The target was a YokE-like PH domain-containing protein from Clostridia.

Target sequence: MKDFELLIGEEIIKETGGDCWETPGSLKKQVPGKYIFTNRRIIFVGNGVIEKLRVKFEIPYSEIQSVTPYRVVFFSTGIFIQMKNGDSYRLSLRKRELYISMIRNYMEGTVQDGII

Starting minibinder sequence: SILEDFIEILESAKDDSVESLKSTAKRLLAFNKRIVKNHLPEDVRKLLGAAISFAEEVVKLLDESEDGIEEGAHLVNSAIILTQWALEEIAENN

Predicted complex (target, then binder):
């Protein structure tokens, strides 16, 4: 929350607990935290109880190439986000089909609107 | 073993019912309290302490209302992850 500011016209749509996986190759290291979905972007703020867990990132919907489910050994909550620039993110959220649909809807809205 | 006890807790955490979430939280609470020791590194103690705090919150939340099932499930999951980090840090330091 205190680590970001809303843009003009930006509204928080949903806040939910979840986690992320570190970059590819680190399947053993999930980072618990909070996802904030706005009408412009996805924000993750990790639980920073230790320095290694102080993970934050943002994913503007306009920069997403695709969003798909993926399977992690013990979890069926994985969401894979491929960015247009080649980067990727691995999210873990309960009720992932809800969030995949929501992300795809915002991806289409930002493309159609062309608004900054 | 400690690891076997943790795995049993994970295997019991298959259900998001109030009863299952509270049971898992109570088991996580007892487990983390049992392994937290003053001689452990500070980061390990912080991880175990945070996991204990989340597990306590689940029990309190679900004693008051069934409306908190979704939040309780997230807190249990967070407690599990923090416990796993602590166990991995212990193993890496030994």

Every structure, gain, loss and neutral result described here was computed rather than measured.

## Variant 1

The first variant carried L47F/E70D/L82G/Q84F. In the starting binder, Leu47 rested against target Ile50, Glu70 formed a salt bridge with target Lys95, Leu82 covered target Pro32, and Gln84 grazed target Gln30.

Introducing these mutations gave far looser predicted binding, so the starting design remained the incumbent. No reliable docking emerged. Glycine removes a hydrophobic side chain and tends to destabilize helices, making L82G a plausible contributor.

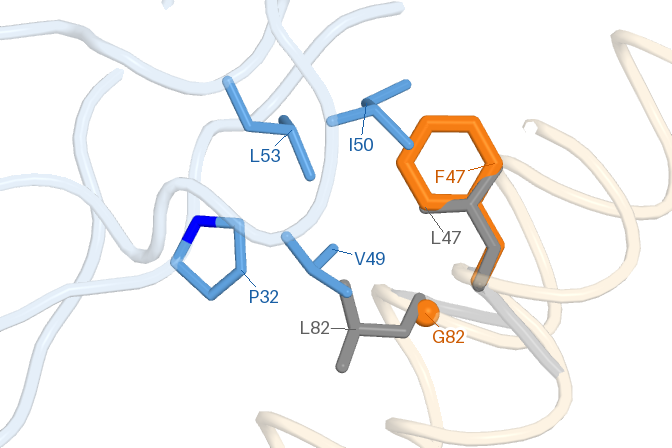
L47F/L82G is overlaid on the earlier pose near target Pro32 and Ile50, with old side chains gray, new ones orange and target residues blue. Dashes in these pictures mark polar contacts in a single prediction; the discussion ignores those that don't recur across predictions.

## Variant 2

In D43R/H74N/L82M/W85A, the first three binder positions had contacted target Ile50, Gly17 and Pro32, respectively. Binder Trp85 had lain against target Lys29, Lys52 and Leu53 and hydrogen-bonded to the target's Gln30 backbone.

This binder was predicted to underperform the incumbent by a wide margin, and its placement was uncertain. Losing tryptophan, which combines a broad nonpolar face with a hydrogen-bond donor, was a likely but unisolated cause.

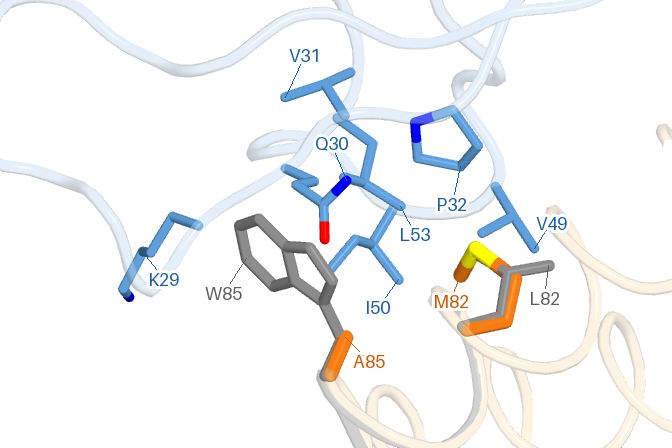
W85A/L82M is overlaid on the earlier pose beside target Lys29, Gln30, Pro32 and Leu53.

## Variant 3

H39E/H74N/N77H changed a binder loop residue without steady target contact and two residues on helix 4: His74, against target Gly17, and Asn77, hydrogen-bonded to target Asp19.

In summary, this was a predicted improvement, and it became the incumbent. Binder Asn74 stayed against target Gly17, while His77 kept the hydrogen bond and also reached target Phe75. An imidazole can supply polar bonding and ring packing together, which may have helped, although the mutations were not tested separately.

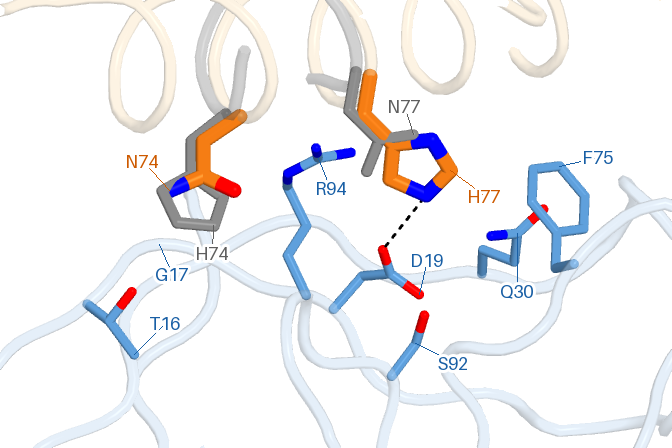
H74N/N77H appears with target Gly17, Asp19 and Phe75.

## Variant 4

N74H/H77W/S78W enlarged three side chains on binder helix 4. Asn74 had touched target Gly17, His77 had engaged target Asp19 and Phe75, and Ser78 had just reached target Pro32.

Benchmarked against the incumbent, the variant ranked far lower for predicted binding. It had no dependable bound arrangement. The starting design had accommodated His74, so crowding by the adjacent tryptophans seemed the likelier explanation.

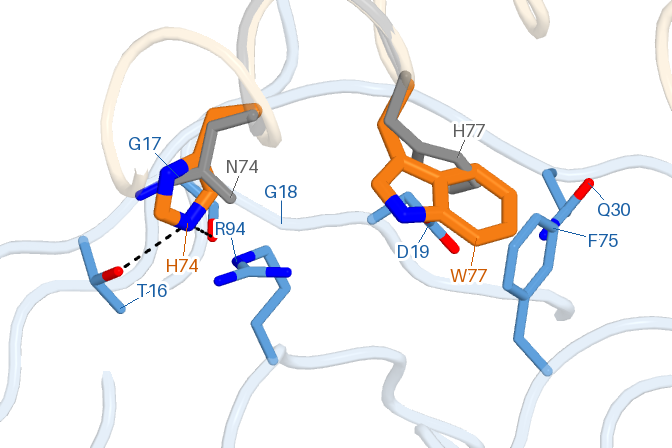
H77W/N74H appears with target Gly17, Asp19 and Phe75.

## Variant 5

D16P/L47G/H77E replaced binder Asp16, salt-bridged to target Arg94; Leu47, against target Ile50; and His77, beside target Asp19 and Phe75.

In short, binding was expected to be much worse, and the complex could not be modelled with confidence. Each mutation had a possible cost: proline removed a complementary charge, glycine removed nonpolar surface, and glutamate risked repulsion from target Asp19.

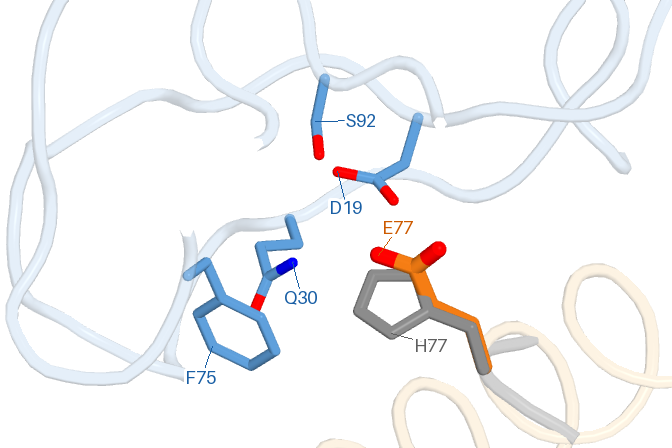
H77E is overlaid on the earlier pose near target Asp19 and Phe75.

## Variant 6

In E57A/K60N/H77F/Q84M, binder Glu57 and Lys60 had no regular target partners. His77 had contacted target Asp19 and Phe75, and Gln84 had leaned on target Leu27.

With these mutations introduced, predicted binding was far looser and no trustworthy placement remained. Phenylalanine offers a ring but cannot donate a hydrogen bond to aspartate, suggesting that binder position 77 needed polarity, though the other mutations could have contributed.

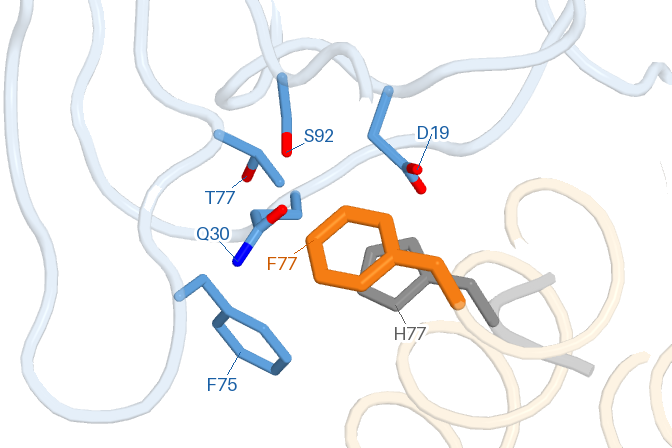
H77F appears with target Asp19, Gln30 and Phe75.

## Variant 7

L10Q/S20G altered binder Leu10 on helix 1 and Ser20 on helix 2, neither of which consistently touched the target.

This binder outperformed the incumbent in the predictions and replaced it. The new residues also lacked steady target contacts, but binder Lys46 now lay against target Ile50. A small adjustment of the helices was conceivable; contacts at the mutated sites did not explain the gain.

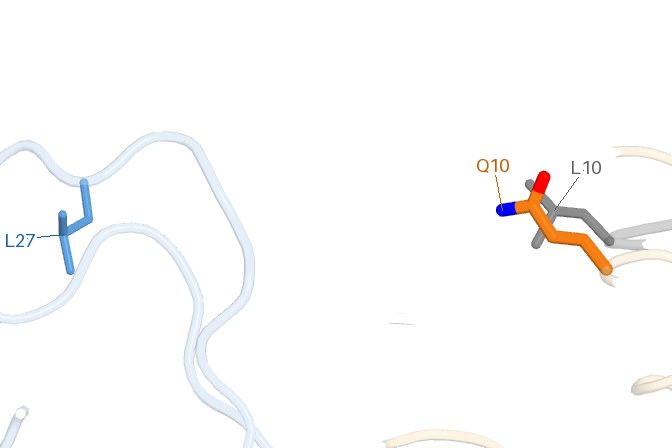
L10Q appears with target Leu27.

## Variant 8

Next came D16E/F54E/E70D/Q84R. In the incumbent, binder Asp16 and Glu70 formed salt bridges with target Arg94, and Glu70 also rested on target Lys95. Binder Phe54 grazed target Asn47, while Gln84 had no steady partner.

Compared with the incumbent, the variant ranked higher for predicted binding and was carried forward. Binder Glu16 kept its bridge, and Glu54 remained a marginal contact. The shorter Asp70 paired with target Arg94 and Lys95, and the long Arg84 hydrogen-bonded to target Gln30. Better charge placement and added reach may each have helped.

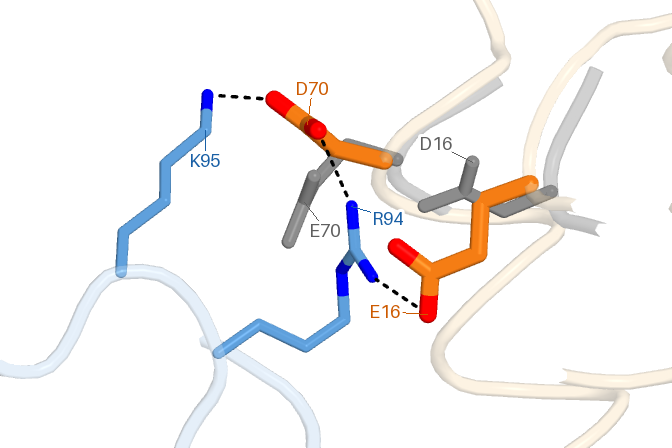
E70D/D16E appears with target Arg94 and Lys95.

## Variant 9

K46Y/L47Y replaced neighbouring residues on binder helix 3, both of which had pressed against target Ile50.

The computed result was a large setback, with no convincing bound position. Rigid aromatic rings may have fitted around that isoleucine less easily than the aliphatic parts of lysine and leucine.

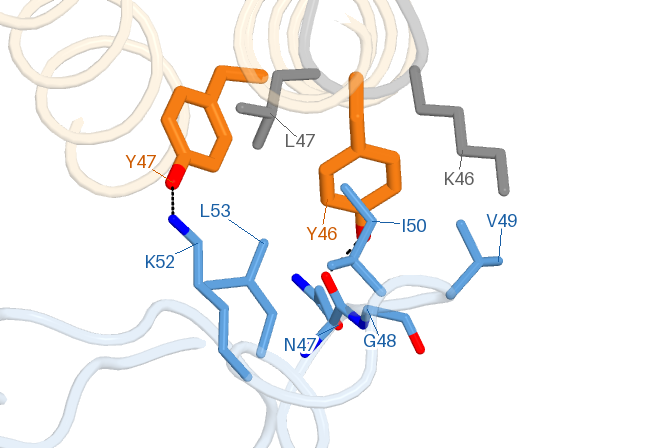
K46Y/L47Y appears with target Val49, Ile50 and Leu53.

## Variant 10

D43L/K46H/I81W/R84N affected binder helices 3 and 4. Asp43 and Lys46 had touched target Ile50, Ile81 had nestled among target Asp19, Gln30 and Pro32, and Arg84 had hydrogen-bonded to target Gln30.

Put briefly, much worse binding was predicted, and the docking was unresolved. Tryptophan may have been too large for the space isoleucine occupied, although its effect could not be separated from the rest.

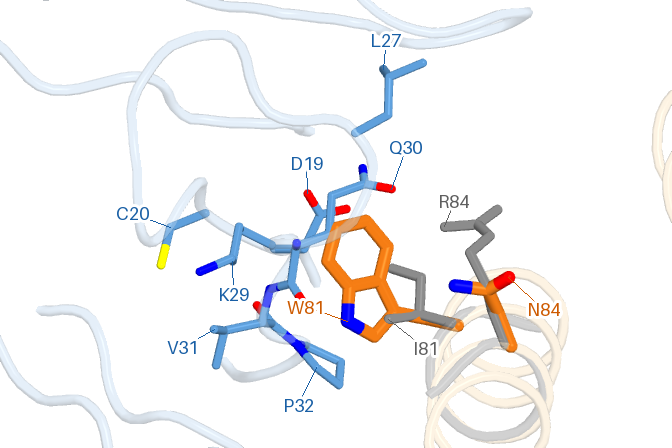
I81W/R84N is overlaid on the earlier pose beside target Asp19, Gln30 and Pro32.

## Variant 11

K14Q/R84P replaced binder Lys14, which brushed target Phe75, and Arg84, which hydrogen-bonded to target Gln30.

Introducing the pair loosened predicted binding. Neither new residue held a target contact. Proline seemed the likelier cause, since it gave up the hydrogen bond and could also distort helix 4.

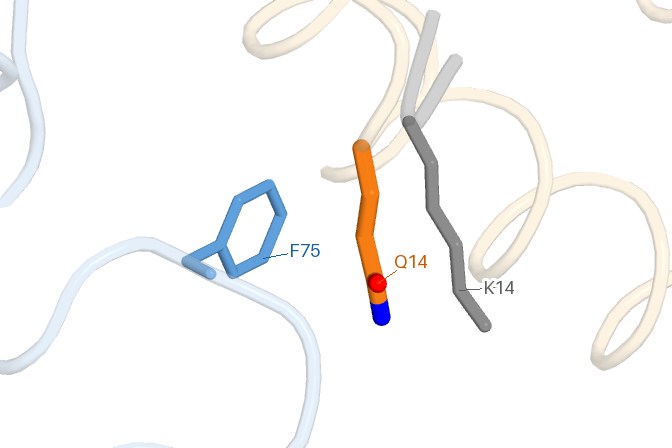
K14Q appears with target Phe75.

## Variant 12

E39H/E57K/D70E/N74H restored three starting residues and reversed the charge at position 57. Binder Glu39 and Glu57 had lacked steady contacts, Asp70 had bridged target Arg94 and Lys95, and Asn74 had hydrogen-bonded to target Thr16 while touching target Gly17.

This binder was predicted to underperform the incumbent. Its Glu70 kept the salt bridges, and His74 exchanged the bond to target Thr16 for backbone bonds to target Gly17, Gly18 and Gly33. Binder positions 39 and 57 stayed unengaged. The contacts did not explain the decline, a reminder that additional hydrogen bonds need not improve a design.

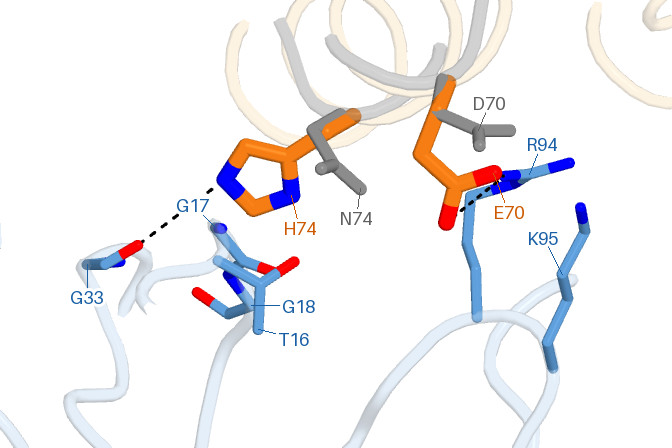
N74H/D70E appears with target Thr16, Gly17, Gly18, Gly33, Arg94 and Lys95.

## Variant 13

E11F/A50E changed binder Glu11, which had no steady partner, and Ala50, which sat against target Val49.

Overall, the change was predicted to be neutral, and the incumbent stayed. Binder Phe11 met target Phe74, while Glu50 kept alanine's contact and hydrogen-bonded to target Asn47. The cost of stripping water from a carboxylate may have offset these additions.

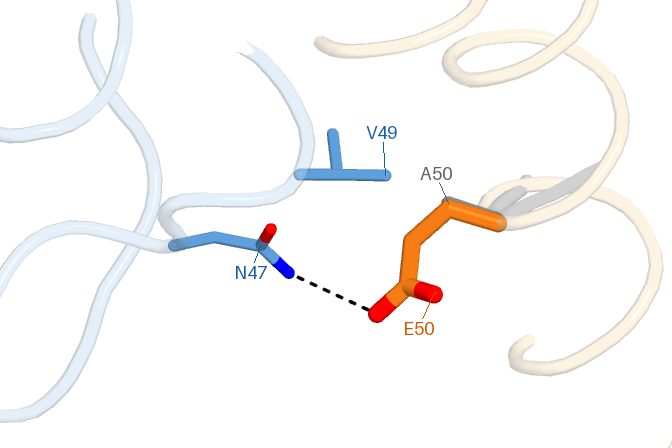
A50E appears with target Asn47 and Val49.

## Variant 14

N74D/I81Y replaced binder Asn74, at target Thr16 and Gly17, and Ile81, at target Asp19, Gln30 and Pro32.

Set against the incumbent, the variant ranked far lower for predicted binding. Yet binder Tyr81 retained isoleucine's partners, and Asp74 added a bond to the target's Gly17 backbone and a salt bridge with target Arg94. The contacts alone did not account for the loss. Tyrosine may have fitted awkwardly, or the new charge may have been costly to bury.

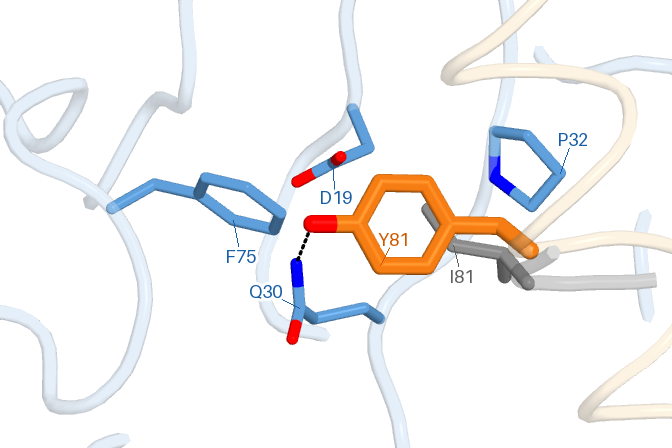
I81Y appears with target Asp19, Gln30 and Pro32.

## Variant 15

L82F/R84Y/E88Q/E89A lay entirely on binder helix 4. Leu82 had covered target Pro32, Arg84 had bonded to target Gln30, and Glu88 and Glu89 had skimmed target Lys28 and Lys52, respectively.

In brief, much worse binding was expected. Binder Phe82 extended its contacts to target Asn47, Val49 and Leu53. Gln88 met target Lys29, which Tyr84 only grazed, and Ala89 had no steady partner. The lost hydrogen bond, reduced negative charge near the target's lysines, or crowding by phenylalanine could have outweighed the extra packing.

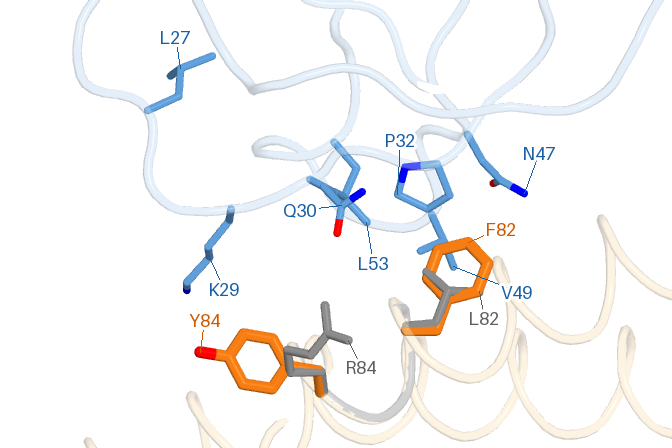
L82F/R84Y appears with target Lys29, Gln30, Pro32, Val49 and Leu53.

## Variant 16

In K14W/D70K/A73D/E89W, binder Lys14 and Glu89 had lightly touched target Phe75 and Lys52, respectively. Binder Asp70 had paired with target Arg94 and Lys95, and Ala73 had sat against that arginine.

Making these mutations gave far looser predicted binding, without a reliable complex. Lysine at binder position 70 would face positive charges, so repulsion was a reasonable, though unproven, explanation.

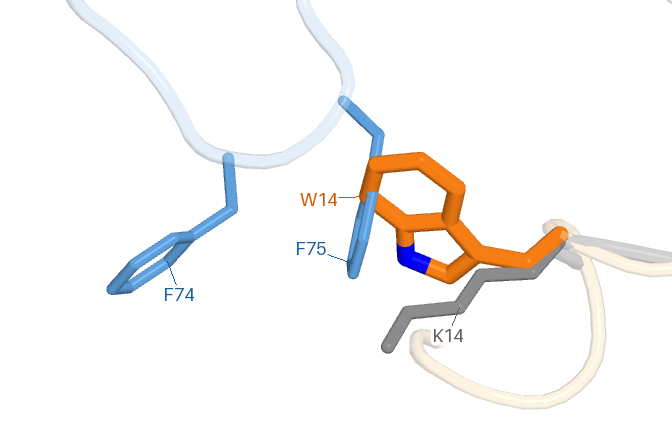
K14W is overlaid on the earlier pose near target Phe74 and Phe75.

## Variant 17

K14E/N32A/E39P/E88V involved little of the interface. Binder Lys14 had brushed target Phe75, Glu88 had brushed target Lys28, and the others had no regular partners.

This binder roughly matched the incumbent in predicted binding and was not adopted. None of the new residues steadily touched the target, suggesting that the glancing contacts had contributed little.

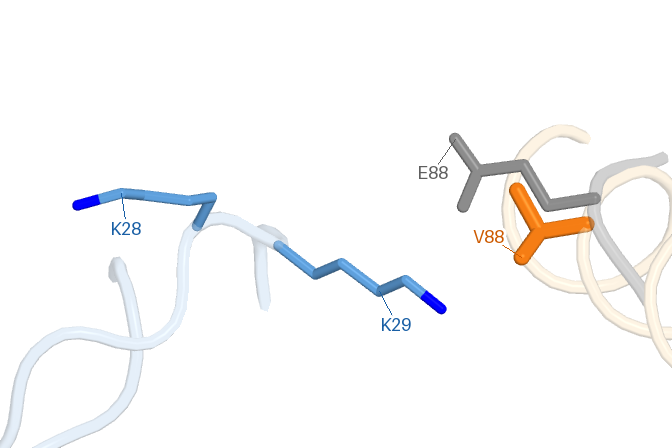
E88V appears with target Lys28 and Lys29.

## Variant 18

K14F/T83S replaced binder Lys14, at the edge of target Phe75, and Thr83, which had no consistent target contact.

The computed verdict was a neutral change, leaving the incumbent in place. Binder Phe14 lay against target Phe74 and Phe75, while Ser83 remained unengaged. As in variant 13, reaching this aromatic patch brought no clear benefit, perhaps because the rings stayed partly exposed.

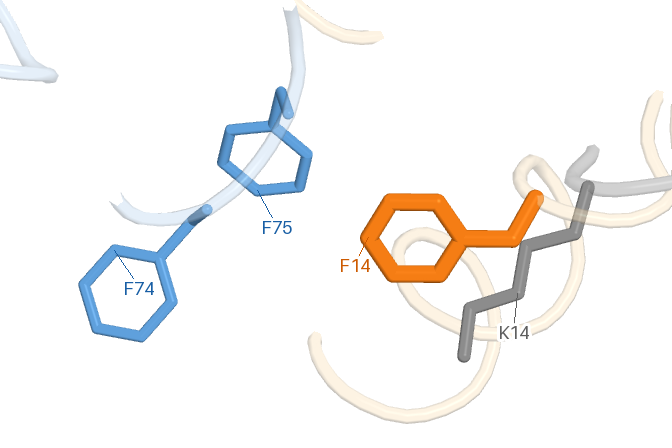
K14F appears with target Phe74 and Phe75.

## Variant 19

In E11D/N74S/I81M, binder Glu11 had no steady partner, Asn74 had engaged target Thr16 and Gly17, and Ile81 had contacted target Asp19, Gln30 and Pro32.

Benchmarked against the incumbent, the variant ranked lower for predicted binding. Binder Ser74 lost the bond to target Thr16, Met81 lost contact with target Asp19, and the unchanged Arg84 no longer bonded to target Gln30. Serine was possibly too short, and flexible methionine a poorer fit than branched isoleucine.

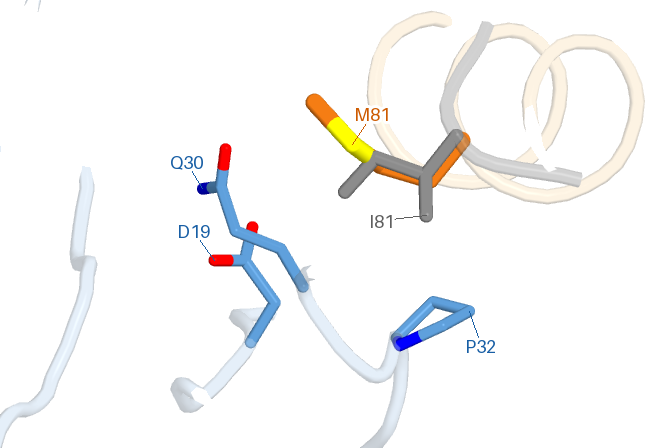
I81M appears with target Asp19, Gln30 and Pro32.

## The resulting design

The best design was variant 8, which accumulated H39E/H74N/N77H, L10Q/S20G and D16E/F54E/E70D/Q84R. It ranked far above the start for predicted binding, with a confidently modelled interface.

Final sequence: SILEDFIEIQESAKDESVEGLKSTAKRLLAFNKRIVKNELPEDVRKLLGAAISEAEEVVKLLDESEDGIDEGANLVHSAIILTRWALEEIAENN

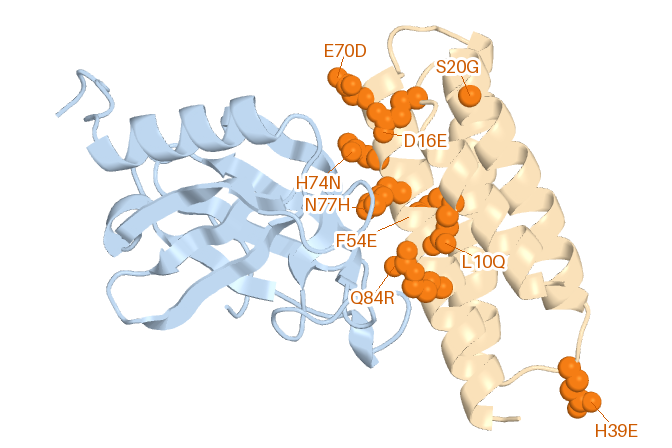
The whole complex shows the target in pale blue, the binder in pale orange and side chains that differ from the start as orange spheres.

The predictions favored an interface carried mainly by binder helix 4. Its polar residues were Asn74, hydrogen-bonded to target Thr16; His77, to target Asp19; and Arg84, to target Gln30. Its nonpolar contribution came from medium-sized aliphatic residues, Ile81 and Leu82, against target Pro32, and from Trp85, which lay on target Ile50, Lys52 and Leu53 and bonded to the target's Gln30 backbone.

They also favored acidic side chains at binder positions 16 and 70, facing the basic patch of target Arg94 and Lys95. On binder helix 3, Asp43, Lys46 and Leu47 met target Ile50, and Ala50 sufficed against target Val49.

The predictions disfavored variants with bulky aromatics at binder positions 46, 47, 77, 78, 81 or 82, glycine or proline at helical contact sites, a negative charge at 77, a positive charge at 70, or alanine in place of Trp85. Because the mutations came in groups, these preferences remained inferences. Taken together, they suggested that suitable size and charge mattered more than simply adding contacts.